# Side-chain changes in a minibinder against General stress protein 26

A tyrosine projecting from a strand is the landmark of this site on General stress protein 26, from Actinomycetes. The same surface carries strand arginines, several methionines, and loops with proline and acidic residues. The binder is a 77-residue miniprotein whose second helix supplies most of the interface, with support from the first.

Target sequence, possibly one domain of the protein: MAQDKYATEAPLATVAEAFTEMANRMVYATLATVDGNGRPRSRMVHSLWQWNGEQLTGWVGSMVTPMKRAHLARNPYVSCNFWDGAEVYDTCVAECRAELLLDEESKRAGWELFKNTPEPLGYDPGAVHPDWQDGPSSPAWGVLRLEPWFLRVFPGEFARTGNGRILQWREPAS

Starting binder sequence: GAEEIRAFFDRVKAEIFAGAEEAKRAWLVGKASIQANGNDQQAMRDLYDRYENSYFGLMNELHNAKIITRRLLRELA

Predicted complex (target, then binder):
């Protein structure tokens, strides 16, 4: 049975392509994490999503604190939610496992990914935060890698007109 | 008209960038205070979360304002 009366289960490639287009157009998301007491915490993030034909990966430049490291190590599940309230009211969500990458190679690669991607999807991390101004080796610079286990894409056109489809994908049970 | 729409967007943009600079100053002050008063790690995490939310929230507002402005200018054409 469908999990949502109007949602269509679809292959990863179909949903990832639609999700990537929508999320990268909206750029900013609410990212929810779980703290050490099991309570949700949320904040705005600048995300960038890449579909390579086999795997969908989300990237977020993240400010590093010891507590954030500990919380993500204890519970790596996060929710990344997008809403286009400006024009078409599209929404999409990625429920993900997250890993905060702190090795020098990953930090440099993430830095260069954002810096070399055209605005508004890319940005210069050195201009965002005083603790990042020393470049990709900055201790406060971290790269959050998001790997979805669930995706949903809800076009605003469907809500307005009934046309189109709500698409979703869930990682197969192991 | 188009001139008025562009002027409104310029004011919105200026307010957003001023807000971003204010968020940076508040973060710097808060960080120094926490460090001077025992370096409470929960307080530090809360401070960093607040800055991320404020800064990227403002950038999202700018992004939305750009989209709205482009639409309004198209409708005048």
């Amino acid at each position: 049975m469908a999990q949502d009366k109007y949602a269509t289960e679809a292959p990863l490639a179909t949903v990832a392509e639609a999700f990537t287009e929508m999320a990268n157009r909206m750029v900013y998301a609410t990212l929810a994490t779980v703290d050490g007491n099991g309570r949700p915490r949320s904040r705005m993030v600048h995300s960038l999503w890449q579909w390579n034909g086999e795997q969908l990966t989300g990237w977020v430049g993240s400010m590093v604190t010891p507590m954030k490291r500990a919380h993500l190590a204890r519970n790596p599940y996060v929710s990344c939610n997008f809403w286009d309230g400006a024009e078409v009211y599209d929404t999409c969500v990625a429920e993900c496992r997250a890993e905060l990458l702190l090795d020098e190679e990953s930090k440099r690669a993430g830095w260069e990914l954002f810096k070399n991607t055209p605005e508004p999807l890319g940005y210069d991390p050195g201009a965002v935060h005083p603790d990042w101004q020393d470049g990709p080796s900055s201790p406060a610079w971290g790269v959050l890698r998001l790997e979805p286990w669930f995706l949903r894409v809800f076009p605003g056109e469907f809500a307005r007109t009934g046309n189109g489809r709500i698409l979703q994908w869930r990682e197969p049970a192991s | 008209g188009a001139e008025e729409i562009r002027a409104f967007f310029d004011r919105v943009k200026a307010e957003i960038f001023a807000g971003a600079e204010e968020a940076k100053r508040a973060w710097l002050v808060g960080k120094a205070s926490i460090q001077a008063n025992g370096n409470d790690q929960q307080a530090m995490r809360d401070l960093y979360d607040r800055y991320e939310n404020s800064y990227f929230g403002l950038m999202n507002e700018l992004h939305n304002a750009k989209i709205i402005t482009r639409r309004l200018l198209r409708e005048l054409a």

All structures and binding effects described here come from computation, and none is an experimental measurement. Each variant makes one change to the template, meaning the best design so far, and is compared with it.

1. Changing asparagine 53 to methionine makes predicted binding weaker. On the binder's second helix, Asn53 rests against target Arg43 and hydrogen-bonds to the backbone of target Met44. Methionine keeps only the arginine contact, and binder Glu52 shifts toward that arginine, losing its bond to the target's Met63 backbone. The position probably needs a polar group to pair with the strand.

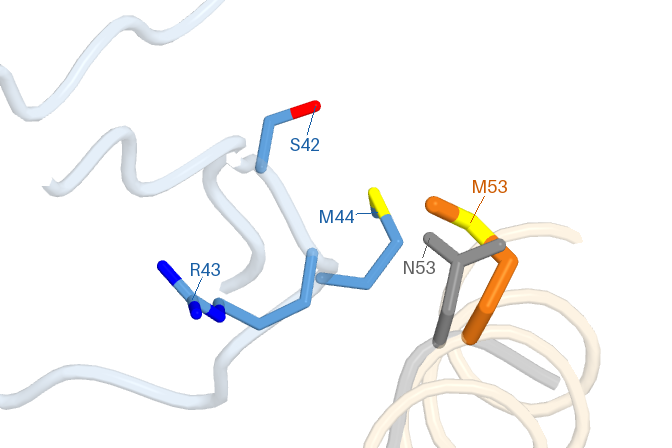
Asparagine 53 (old side chain, gray) to methionine (new side chain, orange), with target Ser42, Arg43 and Met44 in blue. Only one of the repeated predictions is pictured each time, with dashes for its possible hydrogen bonds; only those that persist from model to model count as bonds in the text.

2. With asparagine 64 changed to leucine, the modelled interaction gets much weaker. Asn64 lies against Ala86 in a target loop, whereas the variant cannot be placed on the target with confidence. That modest contact does not explain so large an effect.

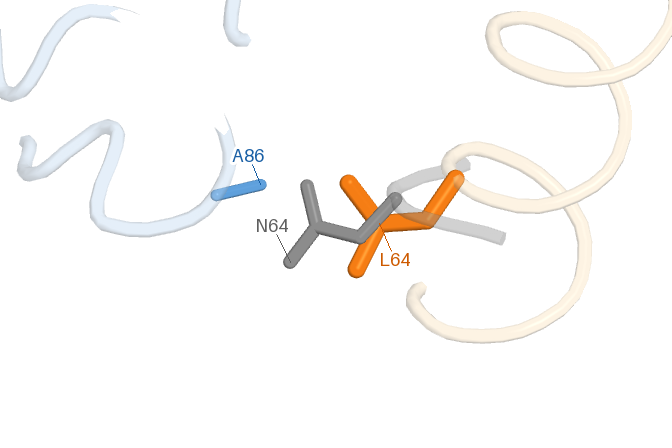
Asparagine 64 to leucine, beside target Ala86.

3. Tyrosine 51 to leucine weakens predicted binding. The tyrosine touches target His129 and hydrogen-bonds to the backbone of target Val128. Leucine retains only the histidine contact. Elsewhere, binder Lys24 and Phe56 reach target Val128 and Tyr123 respectively, while binder Ile67 leaves target Ala86. A shorter, branched side chain may fit here less well than a flat ring.

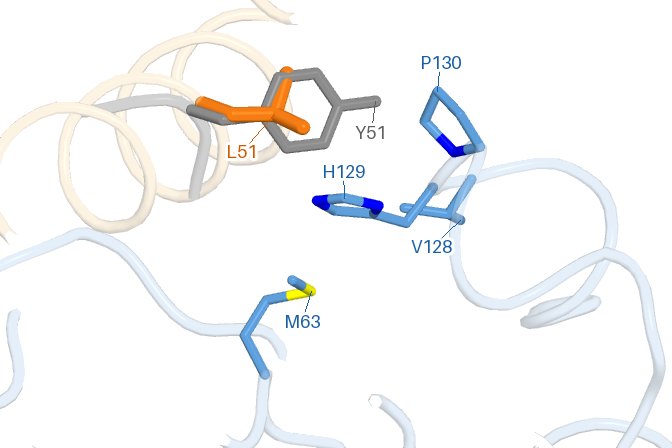
Tyrosine 51 to leucine, with target Val128, His129 and Pro130.

4. When glutamate 52 is changed to aspartate, predicted binding is stronger. Glutamate contacts target Met63, bonds to its backbone and forms a salt bridge with target Lys68. Aspartate trades these for contact with target Arg43, and binder Arg45 settles against target Arg41. The shorter acid may sit more comfortably beside the arginines, although the contacts alone do not explain the gain. Asp52 enters the template.

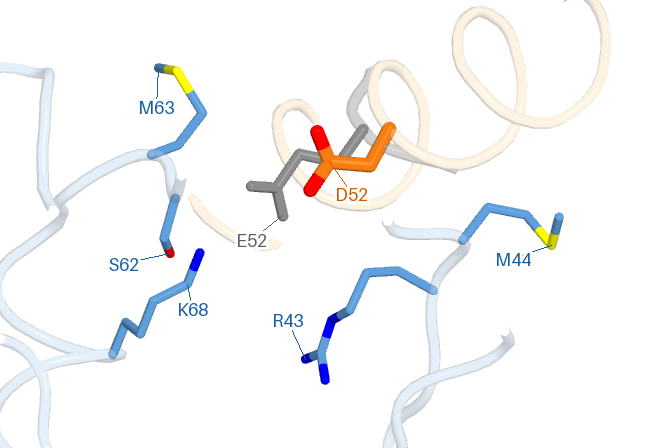
Glutamate 52 to aspartate, among target Arg43, Met63 and Lys68.

5. Arginine 45 to histidine strengthens the modelled interaction. The binder's arginine touches target Met67 and His71 but holds a positive charge close to target Arg41 and Arg43. Histidine stays against Met67 and His71, meets target Lys68 and hydrogen-bonds to target Thr65. Being mostly neutral, it plausibly relieves repulsion while adding a polar anchor. His45 is carried forward.

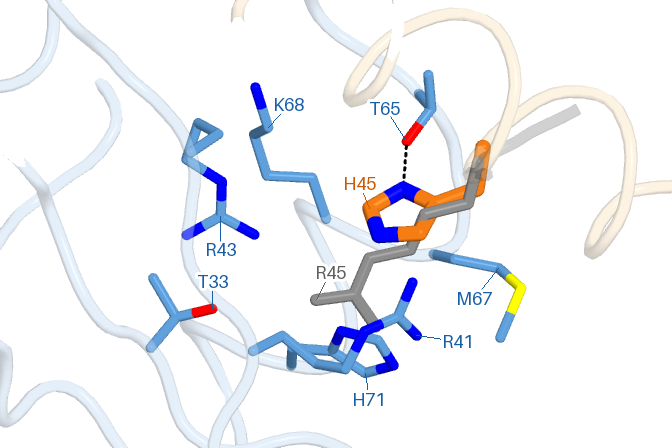
Arginine 45 to histidine, with target Arg41, Arg43, Thr65, Met67, Lys68 and His71.

6. Changing tyrosine 51 to phenylalanine leaves predicted binding about the same. The hydrogen bond to target Val128 disappears, but the ring lies against both that residue and His129. Binder Lys24 gains contact with the valine as binder Phe56 loses it. Taken with the leucine variant, this suggests that the ring matters more than the hydroxyl. The template keeps Tyr51.

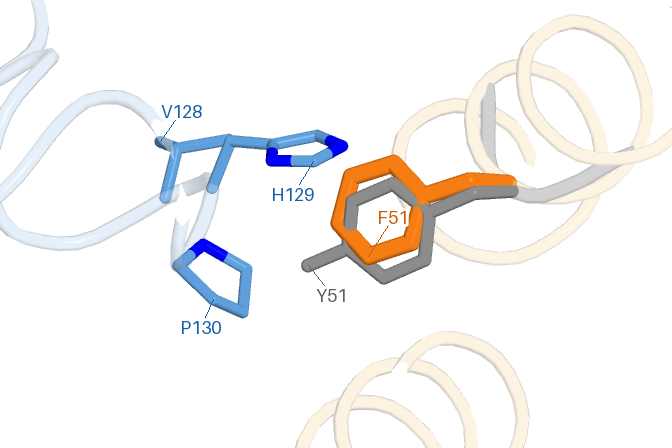
Tyrosine 51 to phenylalanine, beside target Val128, His129 and Pro130.

7. Leucine 76 to valine has no appreciable effect on the modelled interaction. Near the end of the second helix, neither side chain makes lasting contact with the target, which probably accounts for the tolerance. Leu76 stays.

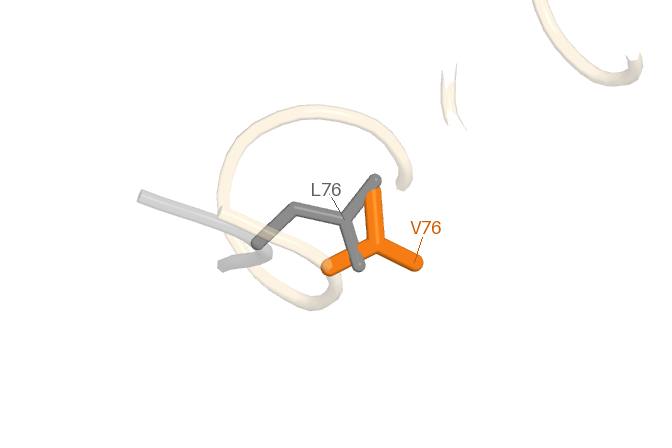
Leucine 76 to valine, with no target residue near enough to draw.

8. After isoleucine 67 is changed to valine, predicted binding is essentially unchanged. Both branched side chains reach target Ala86, so the extra carbon of isoleucine seems to add little. The template retains Ile67.

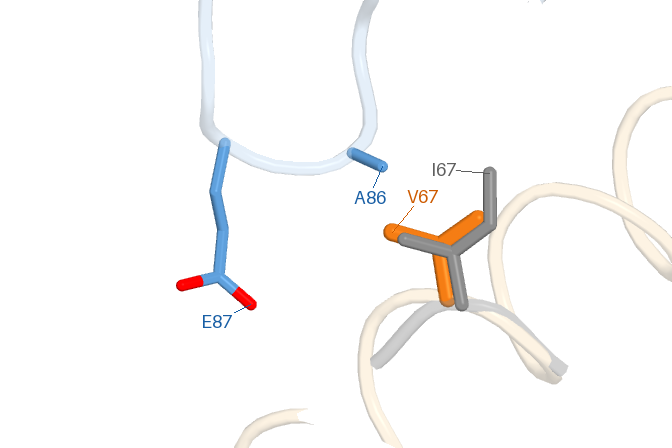
Isoleucine 67 to valine, near target Ala86 and Glu87.

9. Phenylalanine 56 to tyrosine gives a modelled interaction of similar strength. Either ring nestles among target Tyr28, Met44, Val45, His46 and Val128. This broad, largely nonpolar patch apparently accommodates the hydroxyl without rewarding it, and Phe56 is kept.

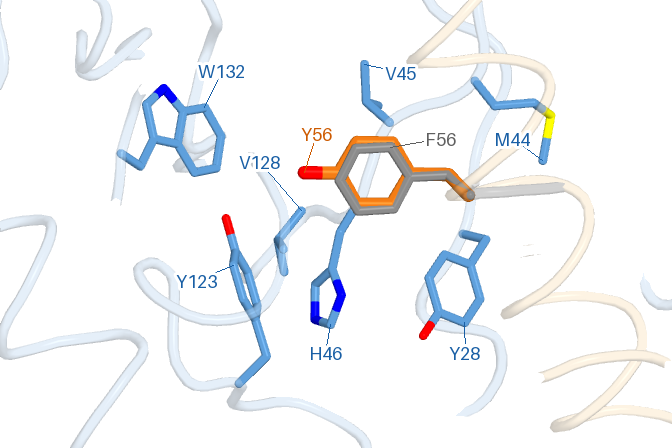
Phenylalanine 56 to tyrosine, among target Tyr28, Met44, Val45, His46 and Val128.

10. With glutamine 42 changed to isoleucine, predicted binding holds steady. Early in the second helix, each residue leans on target Met67, and the more hydrophobic one finds no additional partner. Gln42 remains.

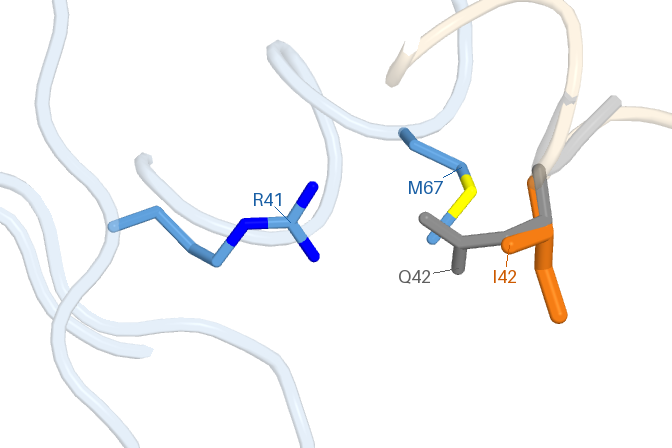
Glutamine 42 to isoleucine, with target Arg41 and Met67.

11. Changing lysine 24 to tyrosine makes little difference to the modelled interaction. From the first helix, lysine touches target Pro130 and hydrogen-bonds to the backbone of target Ala127. Tyrosine keeps only the proline contact, which binder Tyr51 now shares. Added packing may offset the lost bond. The template keeps Lys24.

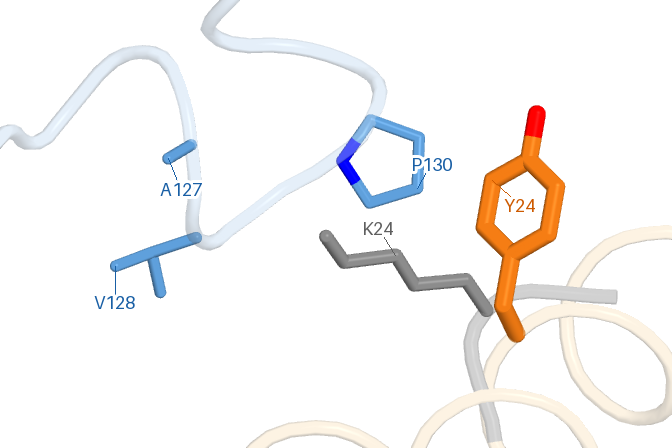
Lysine 24 to tyrosine, near target Ala127, Val128 and Pro130.

12. Isoleucine 68 to leucine leaves predicted binding much as it is. Isoleucine meets target Ala86, while leucine has no persistent partner, suggesting that this peripheral contact contributes little. Ile68 is retained.

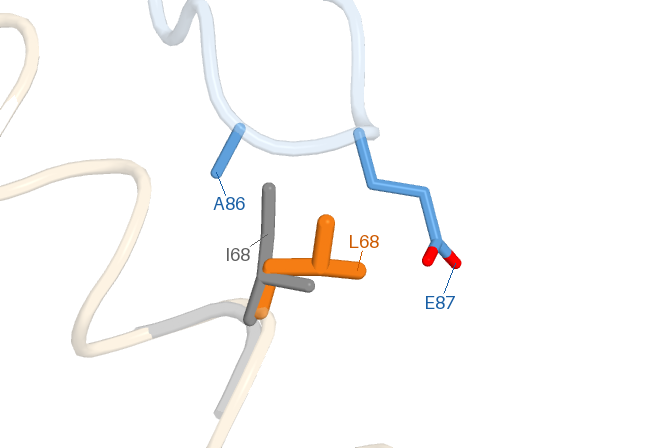
Isoleucine 68 to leucine, beside target Ala86 and Glu87.

13. When tyrosine 55 is changed to glutamate, predicted binding is far weaker. The tyrosine covers target Val128, and the variant yields no reliable bound arrangement. A likely cause is the cost of drawing a charged carboxylate out of water and setting it against a nonpolar side chain.

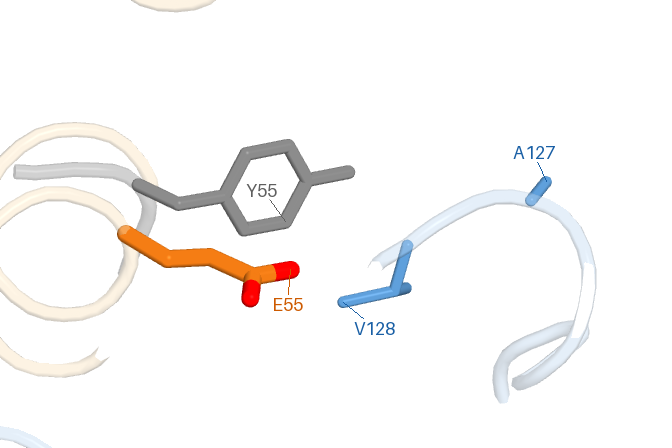
Tyrosine 55 to glutamate, overlaid on the template's pose, with target Ala127 and Val128.

14. Tyrosine 55 to isoleucine leaves the modelled interaction about as strong as the template's. Isoleucine preserves the contact with target Val128, which binder Met59 also reaches, and binder Tyr51 meets target Pro130. The position therefore appears to need a nonpolar surface, aromatic or otherwise. Tyr55 stays.

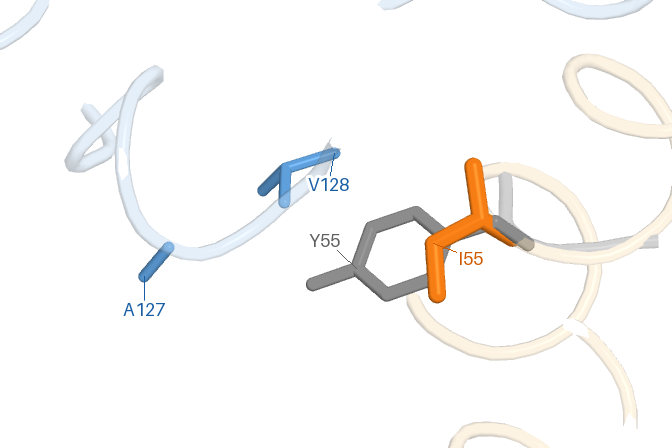
Tyrosine 55 to isoleucine, beside target Ala127 and Val128.

15. Changing tyrosine 48 to serine makes predicted binding stronger. Tyrosine lies against target Met63 and Thr65 and hydrogen-bonds to target Asp131, whereas serine only grazes the target's Met63, Thr65 and Lys68. On the first helix, binder Trp27 takes up the Met63 contact and the bond to Asp131, and binder Lys31 adds packing against that aspartate. Removing the bulky ring may let this helix engage more closely. Ser48 joins the template.

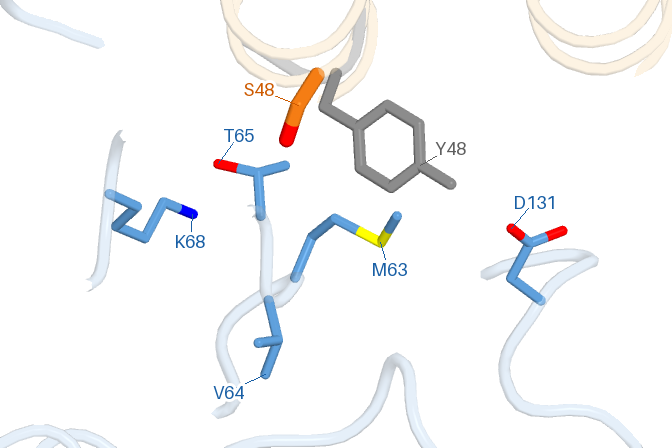
Tyrosine 48 to serine, with target Met63, Thr65, Lys68 and Asp131.

16. Methionine 59 to lysine produces no clear shift in predicted binding. Both side chains rest on target Tyr28, the landmark tyrosine, with the hydrocarbon stem of lysine presumably standing in for methionine. Met59 is kept.

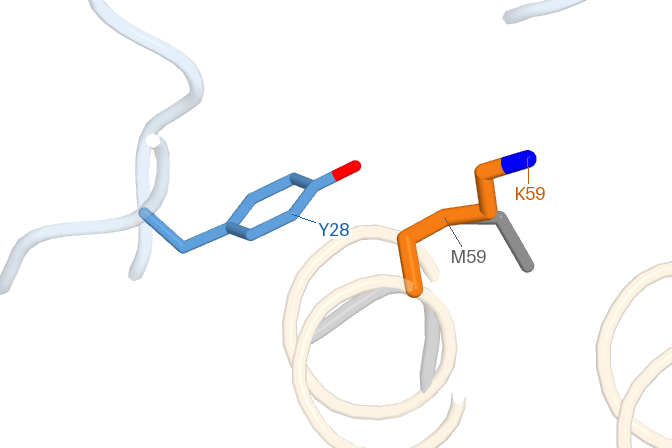
Methionine 59 to lysine, beside target Tyr28.

17. With leucine 28 changed to isoleucine, the modelled interaction is comparable. At this position on the binder's first helix, either isomer offers a nonpolar face to target Pro130. The template retains Leu28.

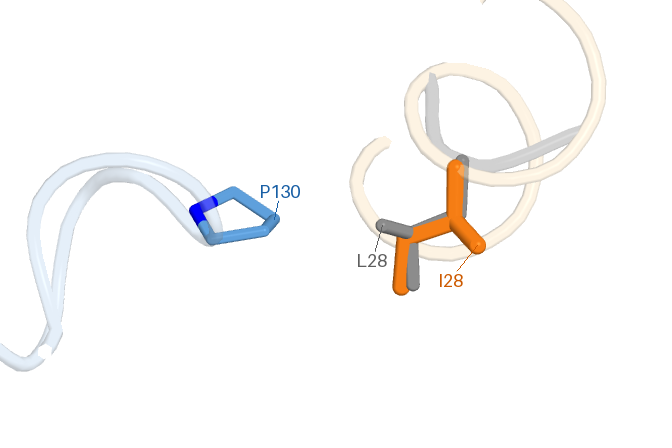
Leucine 28 to isoleucine, next to target Pro130.

The best design overall combines glutamate 52 to aspartate, arginine 45 to histidine and tyrosine 48 to serine. Its predicted binding is far stronger than that of the start, and its interface is modelled with confidence.

Final binder sequence: GAEEIRAFFDRVKAEIFAGAEEAKRAWLVGKASIQANGNDQQAMHDLSDRYDNSYFGLMNELHNAKIITRRLLRELA

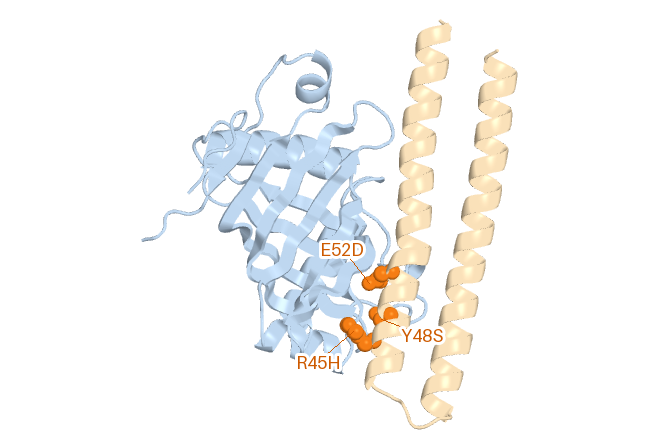
The final complex, with the target in pale blue, the binder in pale orange and side chains that differ from the start as orange spheres.

Opposite the target's Arg41 and Arg43, the predictions favor acidic and neutral polar side chains. Binder Asp46 and Asp49 supply salt bridges, Asp52 is preferred to the longer glutamate, Asn53 bonds to the strand backbone, and His45 bonds to target Thr65. A small residue at binder position 48 appears to help Trp27 and Lys31 engage target Asp131.

Across the less polar surface, they favor aromatic rings at binder positions 51 and 56, facing target His129 and the patch around target Tyr28 respectively, and a largely nonpolar residue at 55 against target Val128. Only rings are compared at 56, and the roles of binder positions 27, 31, 46 and 49 rest on contacts alone. Binder positions 24, 28, 42, 59, 67, 68 and 76 each tolerate the alternative examined.

The predictions argue against arginine at binder position 45, a bulky tyrosine at 48, leucine at 51 and methionine at 53. The largest predicted losses come with glutamate at 55 and with leucine in place of Asn64.